# Nanobody variants against a Shewanella lipoprotein carrier

The target is the outer-membrane lipoprotein carrier protein from Shewanella amazonensis.

Target sequence: DDAKELVSKLDVMQGIKANFSQKVTDQNGKLIQEGSGVIAMHQPDAFYWHLTAPDESLIVAKDNSVWVYNPFAEEVSILDMEDILKASPMALLVHRDEKRWNEYQIDRKGSCFDITPRQGVESAVDTVSVCFANNTLSDIRLTDAQGSTSHFSLSEQAAVTDADESLFQFQIPDGVSIDDQRRQ

Starting nanobody (VHH, numbered sequentially): QVQLVESGGGLVQAGGSLRLSCAASGFTFSRSPMGWYRQAPGKQRELVAAINGSGKPNYADFVEGRFTISRGNAKNTVYLQMNSLSVEDTAVYYCATELLTIGLFEKEYWGQGTQVTVSS

Folding the sequences together gives this model.
């Protein structure tokens, strides 16, 4: 079935790093935001997202925590990964755990897979589309409940190496405020 | 769900002052960074000031001490006090935030803007 096929494609990619370009369009297709940066992910729980242009933003997920750094606000927010992953079909890319897949309907469309929450599952997302080329991840498209679509085009994809593990170890910058929202 | 509504713009003579307000709803305001941006005709939108959840402000260099951003968490409102205005400050001013959403990606949310016009 389509879910097992997607898992198989993701399992070939034990860890991936890539450059991305981002375009955000509104419900009418008007371009409202662009950006570029670096994405990396590594099983079973590591995720790195660094928007470097036009404005910097950094998100790192590891060891049940999600670190969100916005330099313009001079603040780091820390969240429980469980809360973020429960709300997002993107959980399937970070946690390649088949038991979470029961919350999502997965439909193959050519080289892409559409991931939508099943009826009764709360989500801020209408759909995520994950596309492959040359046996690697090539595009991610995400449509939110307000009709905006974020399109991430990946390039220079490579396997994550031991040297890349430092990406997943967030270092709190000097002089920032910390907003720790984790339970405990 | 997320709503940002600006007010307080208008016509003012150079050297004058205006106070902009942005009423926010649909998210946890007190924990979210807020920003003011502006866009003049024919120019790209640019950051004016930001304020984080703890109330620490940050300003673009061109502000040069003339503007003050603040937040009223009890009213879910962010403010921009603009003093010593010049014609170059003429723009539509937007309230904005970035919230972590559903793909472990941040999304920008914007108000519809309020016009500030500075006459010479």

The structures and every shift in binding described here are computed predictions, and none has been checked by experiment.

## 1. G53->S, I102->D and L104->F

In the binder's CDR2, G53 makes a backbone hydrogen bond to target E75. In CDR3, I102 touches target V125 and L142 and bonds to S88 through its backbone, while L104 rests against target F47, V66 and I84.

Together, the mutations are predicted to stabilize the complex greatly, and this variant becomes the parent, the design on which further mutations are made. S53 adds a side-chain hydrogen bond to E75, D102 bonds to target S88 and the M90 backbone, and F104 reaches further into a hydrophobic pocket that includes target A61, M81, M90 and V94. Better filling and polar anchoring may both help, but their contributions cannot be separated.

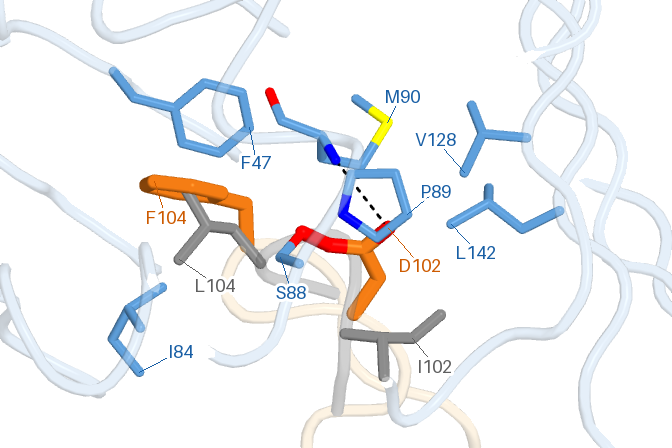
L104->F and I102->D near target F47, I84, S88 and M90, with old side chains gray, new ones orange and target residues blue. In every panel, a dashed line is a polar contact in that particular model; the text counts only contacts that most of the models share.

## 2. R31->Y, E106->V and K107->Y

R31 in CDR1 forms a salt bridge with target D179. In CDR3, E106 hydrogen-bonds to target S57 beside W49 and I59, and K107 pairs with target D144 while contacting S148 and V24.

By the model, this variant is far less likely to bind, so the parent stays. It cannot be placed reliably on the target, which leaves no new contacts to interpret. Trading salt bridges for bulky rings is one possible cause.

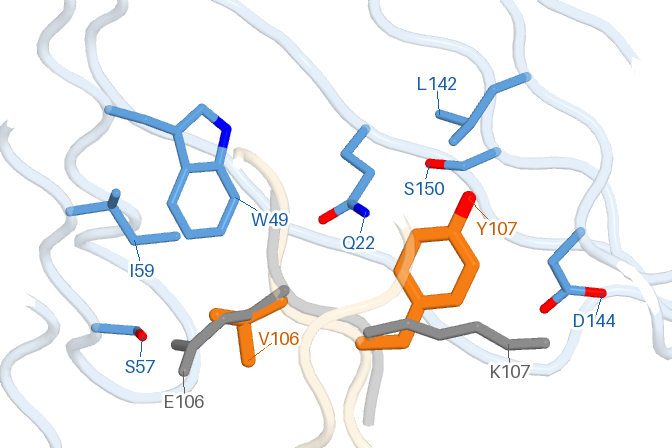
E106->V and K107->Y, shown with target W49, S57, I59 and D144.

## 3. K107->Q

This mutation takes the charge off the CDR3 position that contacts target D144, S148 and V24.

The variant underperforms in silico and is dropped. Q107 keeps only the V24 contact. Losing the salt bridge may contribute, but contacts also shift elsewhere, including the loss of a bond from binder Y37 to target D55, so the cost need not be local.

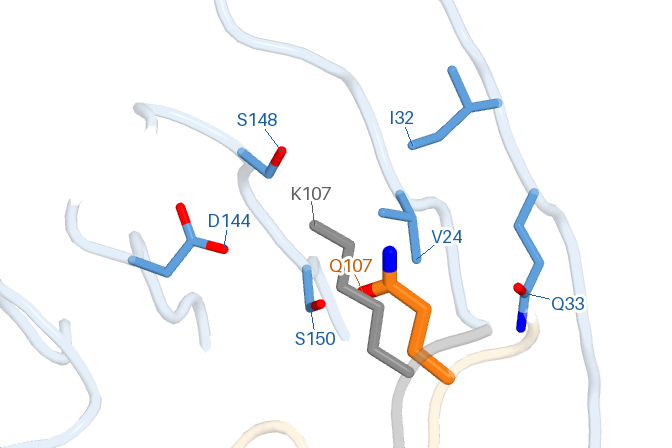
K107->Q beside target V24, D144 and S148.

## 4. S54->K

S54 in CDR2 hydrogen-bonds to target S177.

Lysine is predicted to be slightly advantageous and is carried forward. K54 lies along target S177 and D179 and forms a salt bridge with the latter. A long, positive side chain plausibly suits this acidic strand, with the lost serine bond offsetting some of the gain.

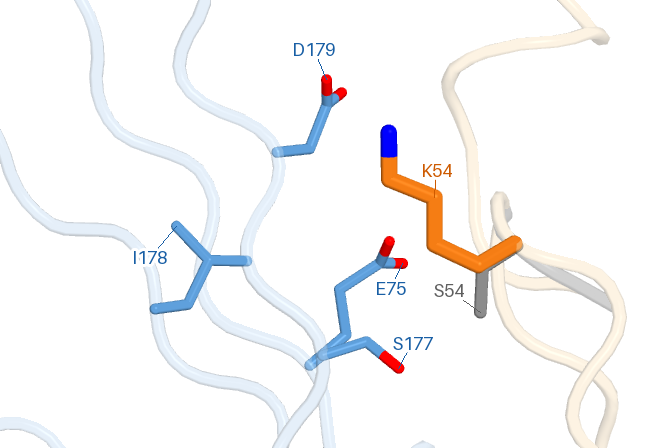
S54->K alongside target S177, I178 and D179.

## 5. E106->I and K107->Q

In the parent's CDR3, E106 bonds to target S57 and touches I59, while K107 engages target D144 and S148.

Predicted stability is about the same, and the parent is retained. I106 sits against target W49, S57 and I59, and Q107 finds a hydrogen bond to target S150. The partly hydrophobic surface around position 106 seems able to accept nonpolar contact in place of a hydrogen bond.

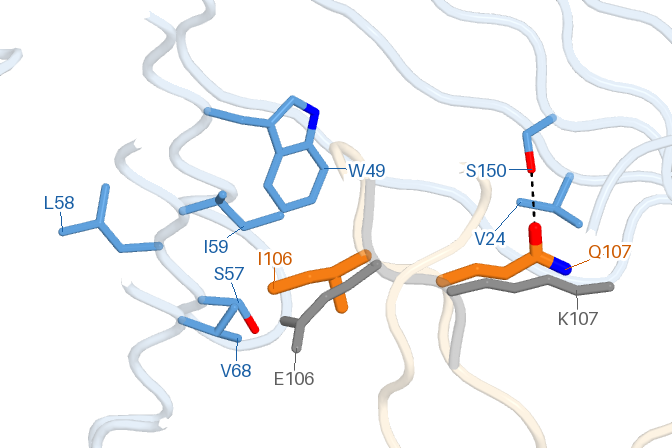
E106->I and K107->Q among target W49, S57, I59 and S150.

## 6. K107->Q and E108->T

The lysine that pairs with target D144 now changes along with its CDR3 neighbor. E108 touches target Q33 and bonds to it through the backbone, but also lies near the like-charged target D55.

The pair is predicted to be tolerated, with no clear gain, and is not kept. Q107 touches target V24, and T108 preserves the backbone bond to Q33. Relief of repulsion might balance the lost salt bridge, or both effects might simply be small.

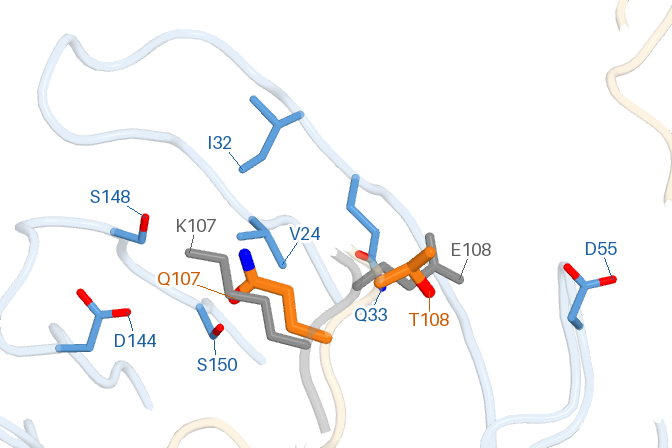
K107->Q and E108->T with target V24, Q33, D55 and D144.

## 7. K107->Q

The single mutation returns, this time in the parent carrying K54. As before, K107 contacts target D144 and S148.

In silico, the variant performs on a par with the parent, which stays. Q107 hydrogen-bonds to target S150, a bond absent in variant 3 that may offer some compensation. Variant 6 is tolerated without it, however, so the safer inference is that the value of the lysine depends on context.

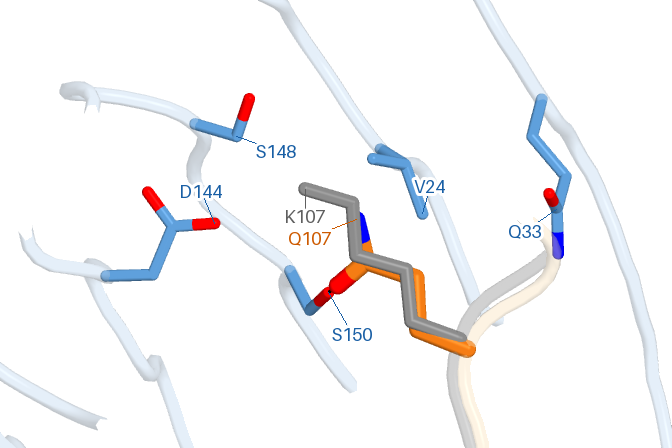
K107->Q near target D144, S148 and S150.

## 8. S53->N, K56->T and F105->Q

In CDR2, S53 bonds to target E75, and K56 pairs with target E74 and bonds to the G175 backbone. F105 in CDR3 nestles among target I39, F47, W49, M90, L142 and F152.

This combination is predicted to be severely damaging and is discarded. N53 keeps the backbone bond to E75 and reaches target D179, but T56 has no lasting partner. Q105 bonds to target Q22 and S150, retaining only F152 of its hydrophobic neighbors. Putting a polar amide in place of a buried ring is a likely cost, although the CDR2 mutations may share the blame.

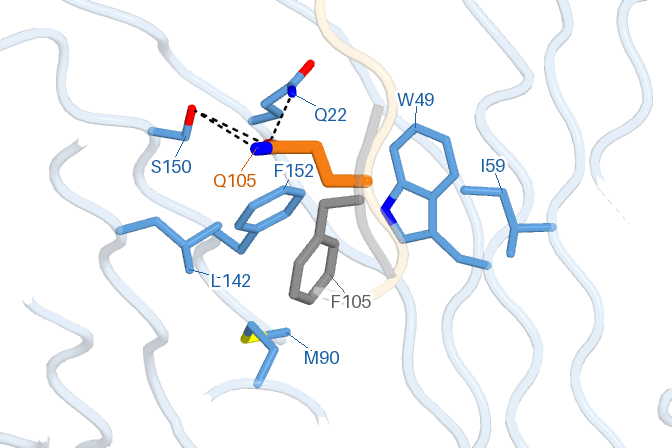
F105->Q amid target Q22, W49, M90, S150 and F152.

## 9. N52->S, F105->I and E106->I

N52 in CDR2 hydrogen-bonds to target S177 and the backbones of A73 and E74. F105 occupies the hydrophobic pocket around target W49 and F152, and E106 contacts target S57 and I59.

The model finds this variant about as likely to bind as the parent, and it is not adopted. S52 keeps the S177 bond, I105 still touches W49 and F152, and I106 meets target S57, I59 and V68. Binder P33 also gains contact with target N70 and F72. A smaller hydrophobe may suffice at 105, or gains elsewhere may hide its cost.

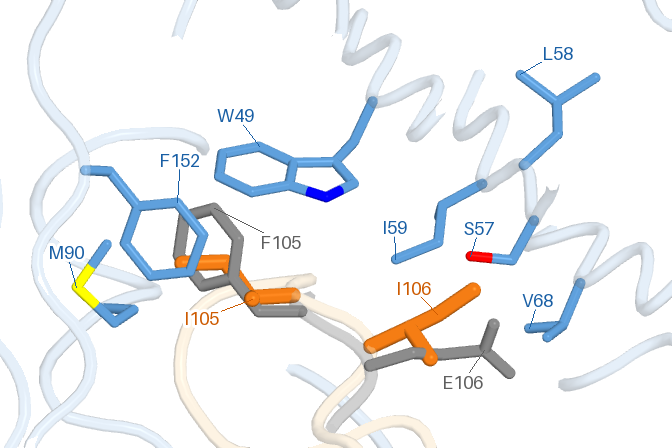
F105->I and E106->I against target W49, I59, V68 and F152.

## 10. P33->K, N52->M and G103->I

P33 in CDR1 rests on target A73, N52 bonds to target A73, E74 and S177, and G103 in CDR3 only grazes target I84.

A large destabilization of the complex is predicted, so the parent stands. The nanobody docks differently, with K33 pairing with target E75, M52 lying along target S177 to D179, and I103 contacting target F47, I84 and S88. All three side chains grow, and replacing proline and glycine alters backbone preferences, so the loops may no longer fit their earlier arrangement.

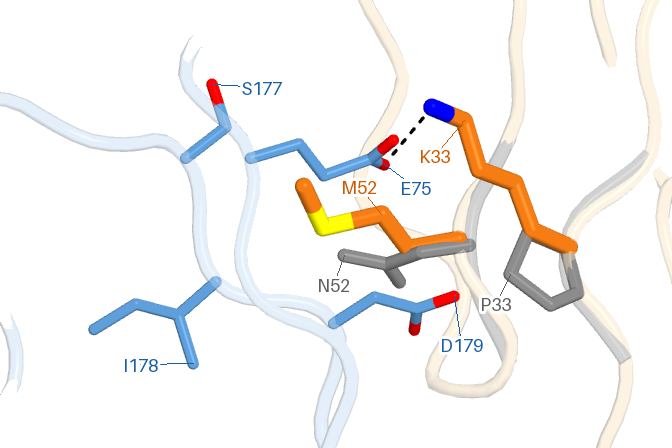
N52->M and P33->K near target E75, S177 and D179, with the old binder overlaid on the new pose.

## 11. E108->T

Here the CDR3 glutamate that contacts target Q33 and sits close to target D55 changes alone.

Threonine is predicted to be tolerated without real benefit, and the parent is unchanged. T108 just brushes Q33. Apparently neither that contact nor the charge repulsion matters much, or losing both evens out.

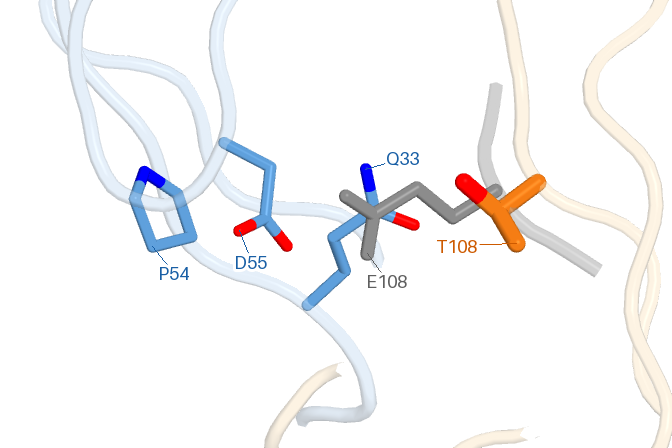
E108->T next to target Q33, P54 and D55.

## 12. N52->A and E108->T

The same mutation beside target Q33 is now combined with trimming N52, whose hydrogen bonds go to target A73, E74 and S177.

This variant outperforms the parent in silico and replaces it. A52 touches only target E75, and T108 again has little contact. Binder P33 gains target N70 and F72, while binder K54 and K56 lose their salt bridges.

Since E108->T alone is neutral, the gain probably comes from alanine, by itself or in combination with threonine. The same P33 contacts appear with S52 in variant 9, suggesting that a small residue at 52 lets CDR1 settle closer to the target.

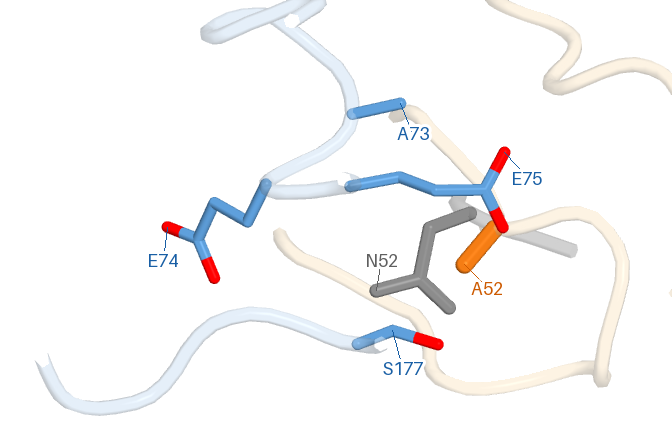
N52->A beside target A73, E74, E75 and S177.

## 13. F105->Y

This mutation adds a hydroxyl to the CDR3 ring surrounded by target I39, F47, W49, M90, L142 and F152.

The complex is predicted to be about equally stable, so phenylalanine stays. Y105 hydrogen-bonds to target S150 and keeps W49, L142 and F152, but loses I39, F47 and M90. The new bond may roughly repay the lost hydrophobic contact.

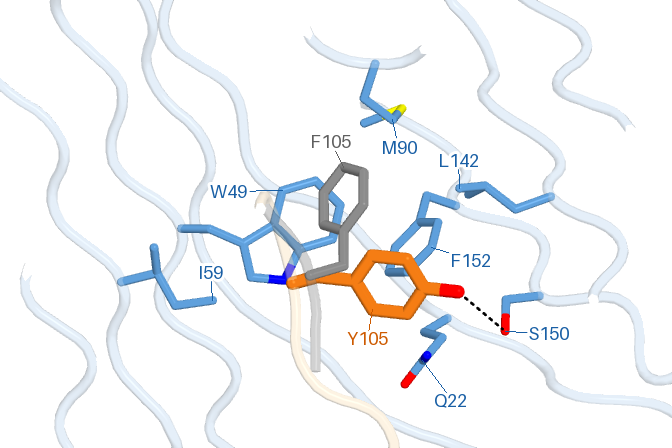
F105->Y among target W49, M90, L142, S150 and F152.

## 14. E98->R

E98, near the start of CDR3, leans on target F72, and arginine reverses its charge.

The reversal is predicted to be tolerated but neutral, and it is not carried forward. R98 keeps F72, forms a salt bridge with target D55, and bonds to target N70 and the E56 backbone. The contacts do not explain why these additions bring no gain.

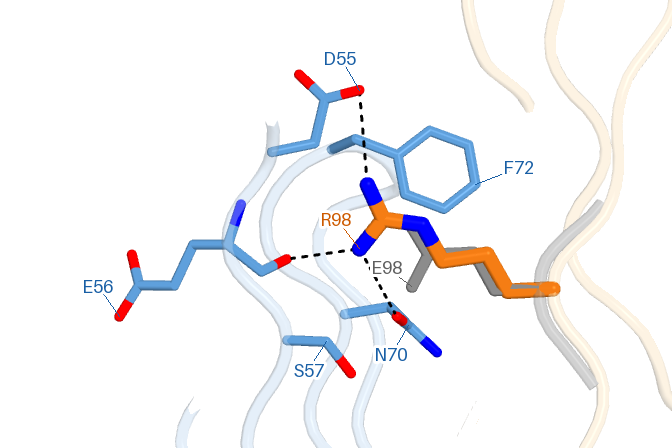
E98->R with target D55, E56, N70 and F72.

## The best design and what the predictions favor

Variant 12 is the best overall and is far more likely to bind than the start, by the model. It carries N52->A, G53->S, S54->K, I102->D, L104->F and E108->T.

Final sequence: QVQLVESGGGLVQAGGSLRLSCAASGFTFSRSPMGWYRQAPGKQRELVAAIASKGKPNYADFVEGRFTISRGNAKNTVYLQMNSLSVEDTAVYYCATELLTDGFFEKTYWGQGTQVTVSS

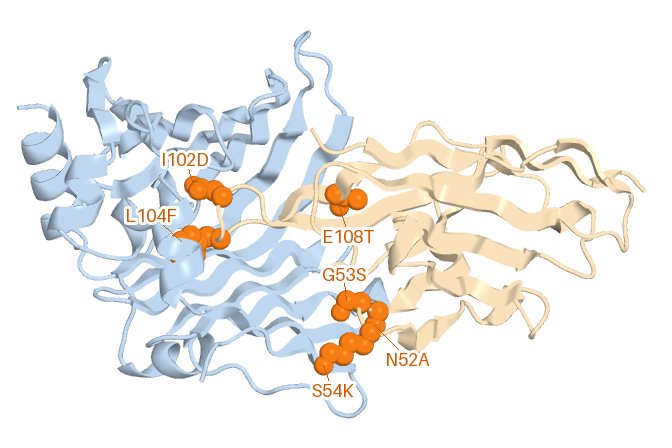
The final complex, with the target pale blue, the binder pale orange and side chains that differ from the start as orange spheres.

The predictions favor a CDR3 that fills the target's hydrophobic pocket. Binder F104 faces target F47, I84 and M90, and F105 faces target W49, L142 and F152. Tyrosine also serves at 105, as does isoleucine in one combination. Beside these rings, D102 supplies hydrogen bonds to target S88 and the M90 backbone, though D102, F104 and S53 are supported only as a group.

In CDR2, the favored pattern is a small residue at 52, serine at 53 to bond with target E75, and, more weakly, lysine at 54 near target D179. CDR1 flanks this patch, with P33 against target F72 and A73 and R31 paired with D179. Binder positions 98, 106 and 108 are more forgiving, and lysine is the safer choice at 107, opposite target D144.

The predictions disfavor combinations that add bulk at binder positions 33, 52 and 103, that swap the charges at 31, 106 and 107 for aromatic or nonpolar groups, or that put glutamine at 105 while disturbing CDR2. Extra hydrogen bonds and salt bridges do not reliably improve predicted binding, so close fit and a filled hydrophobic pocket appear to come first.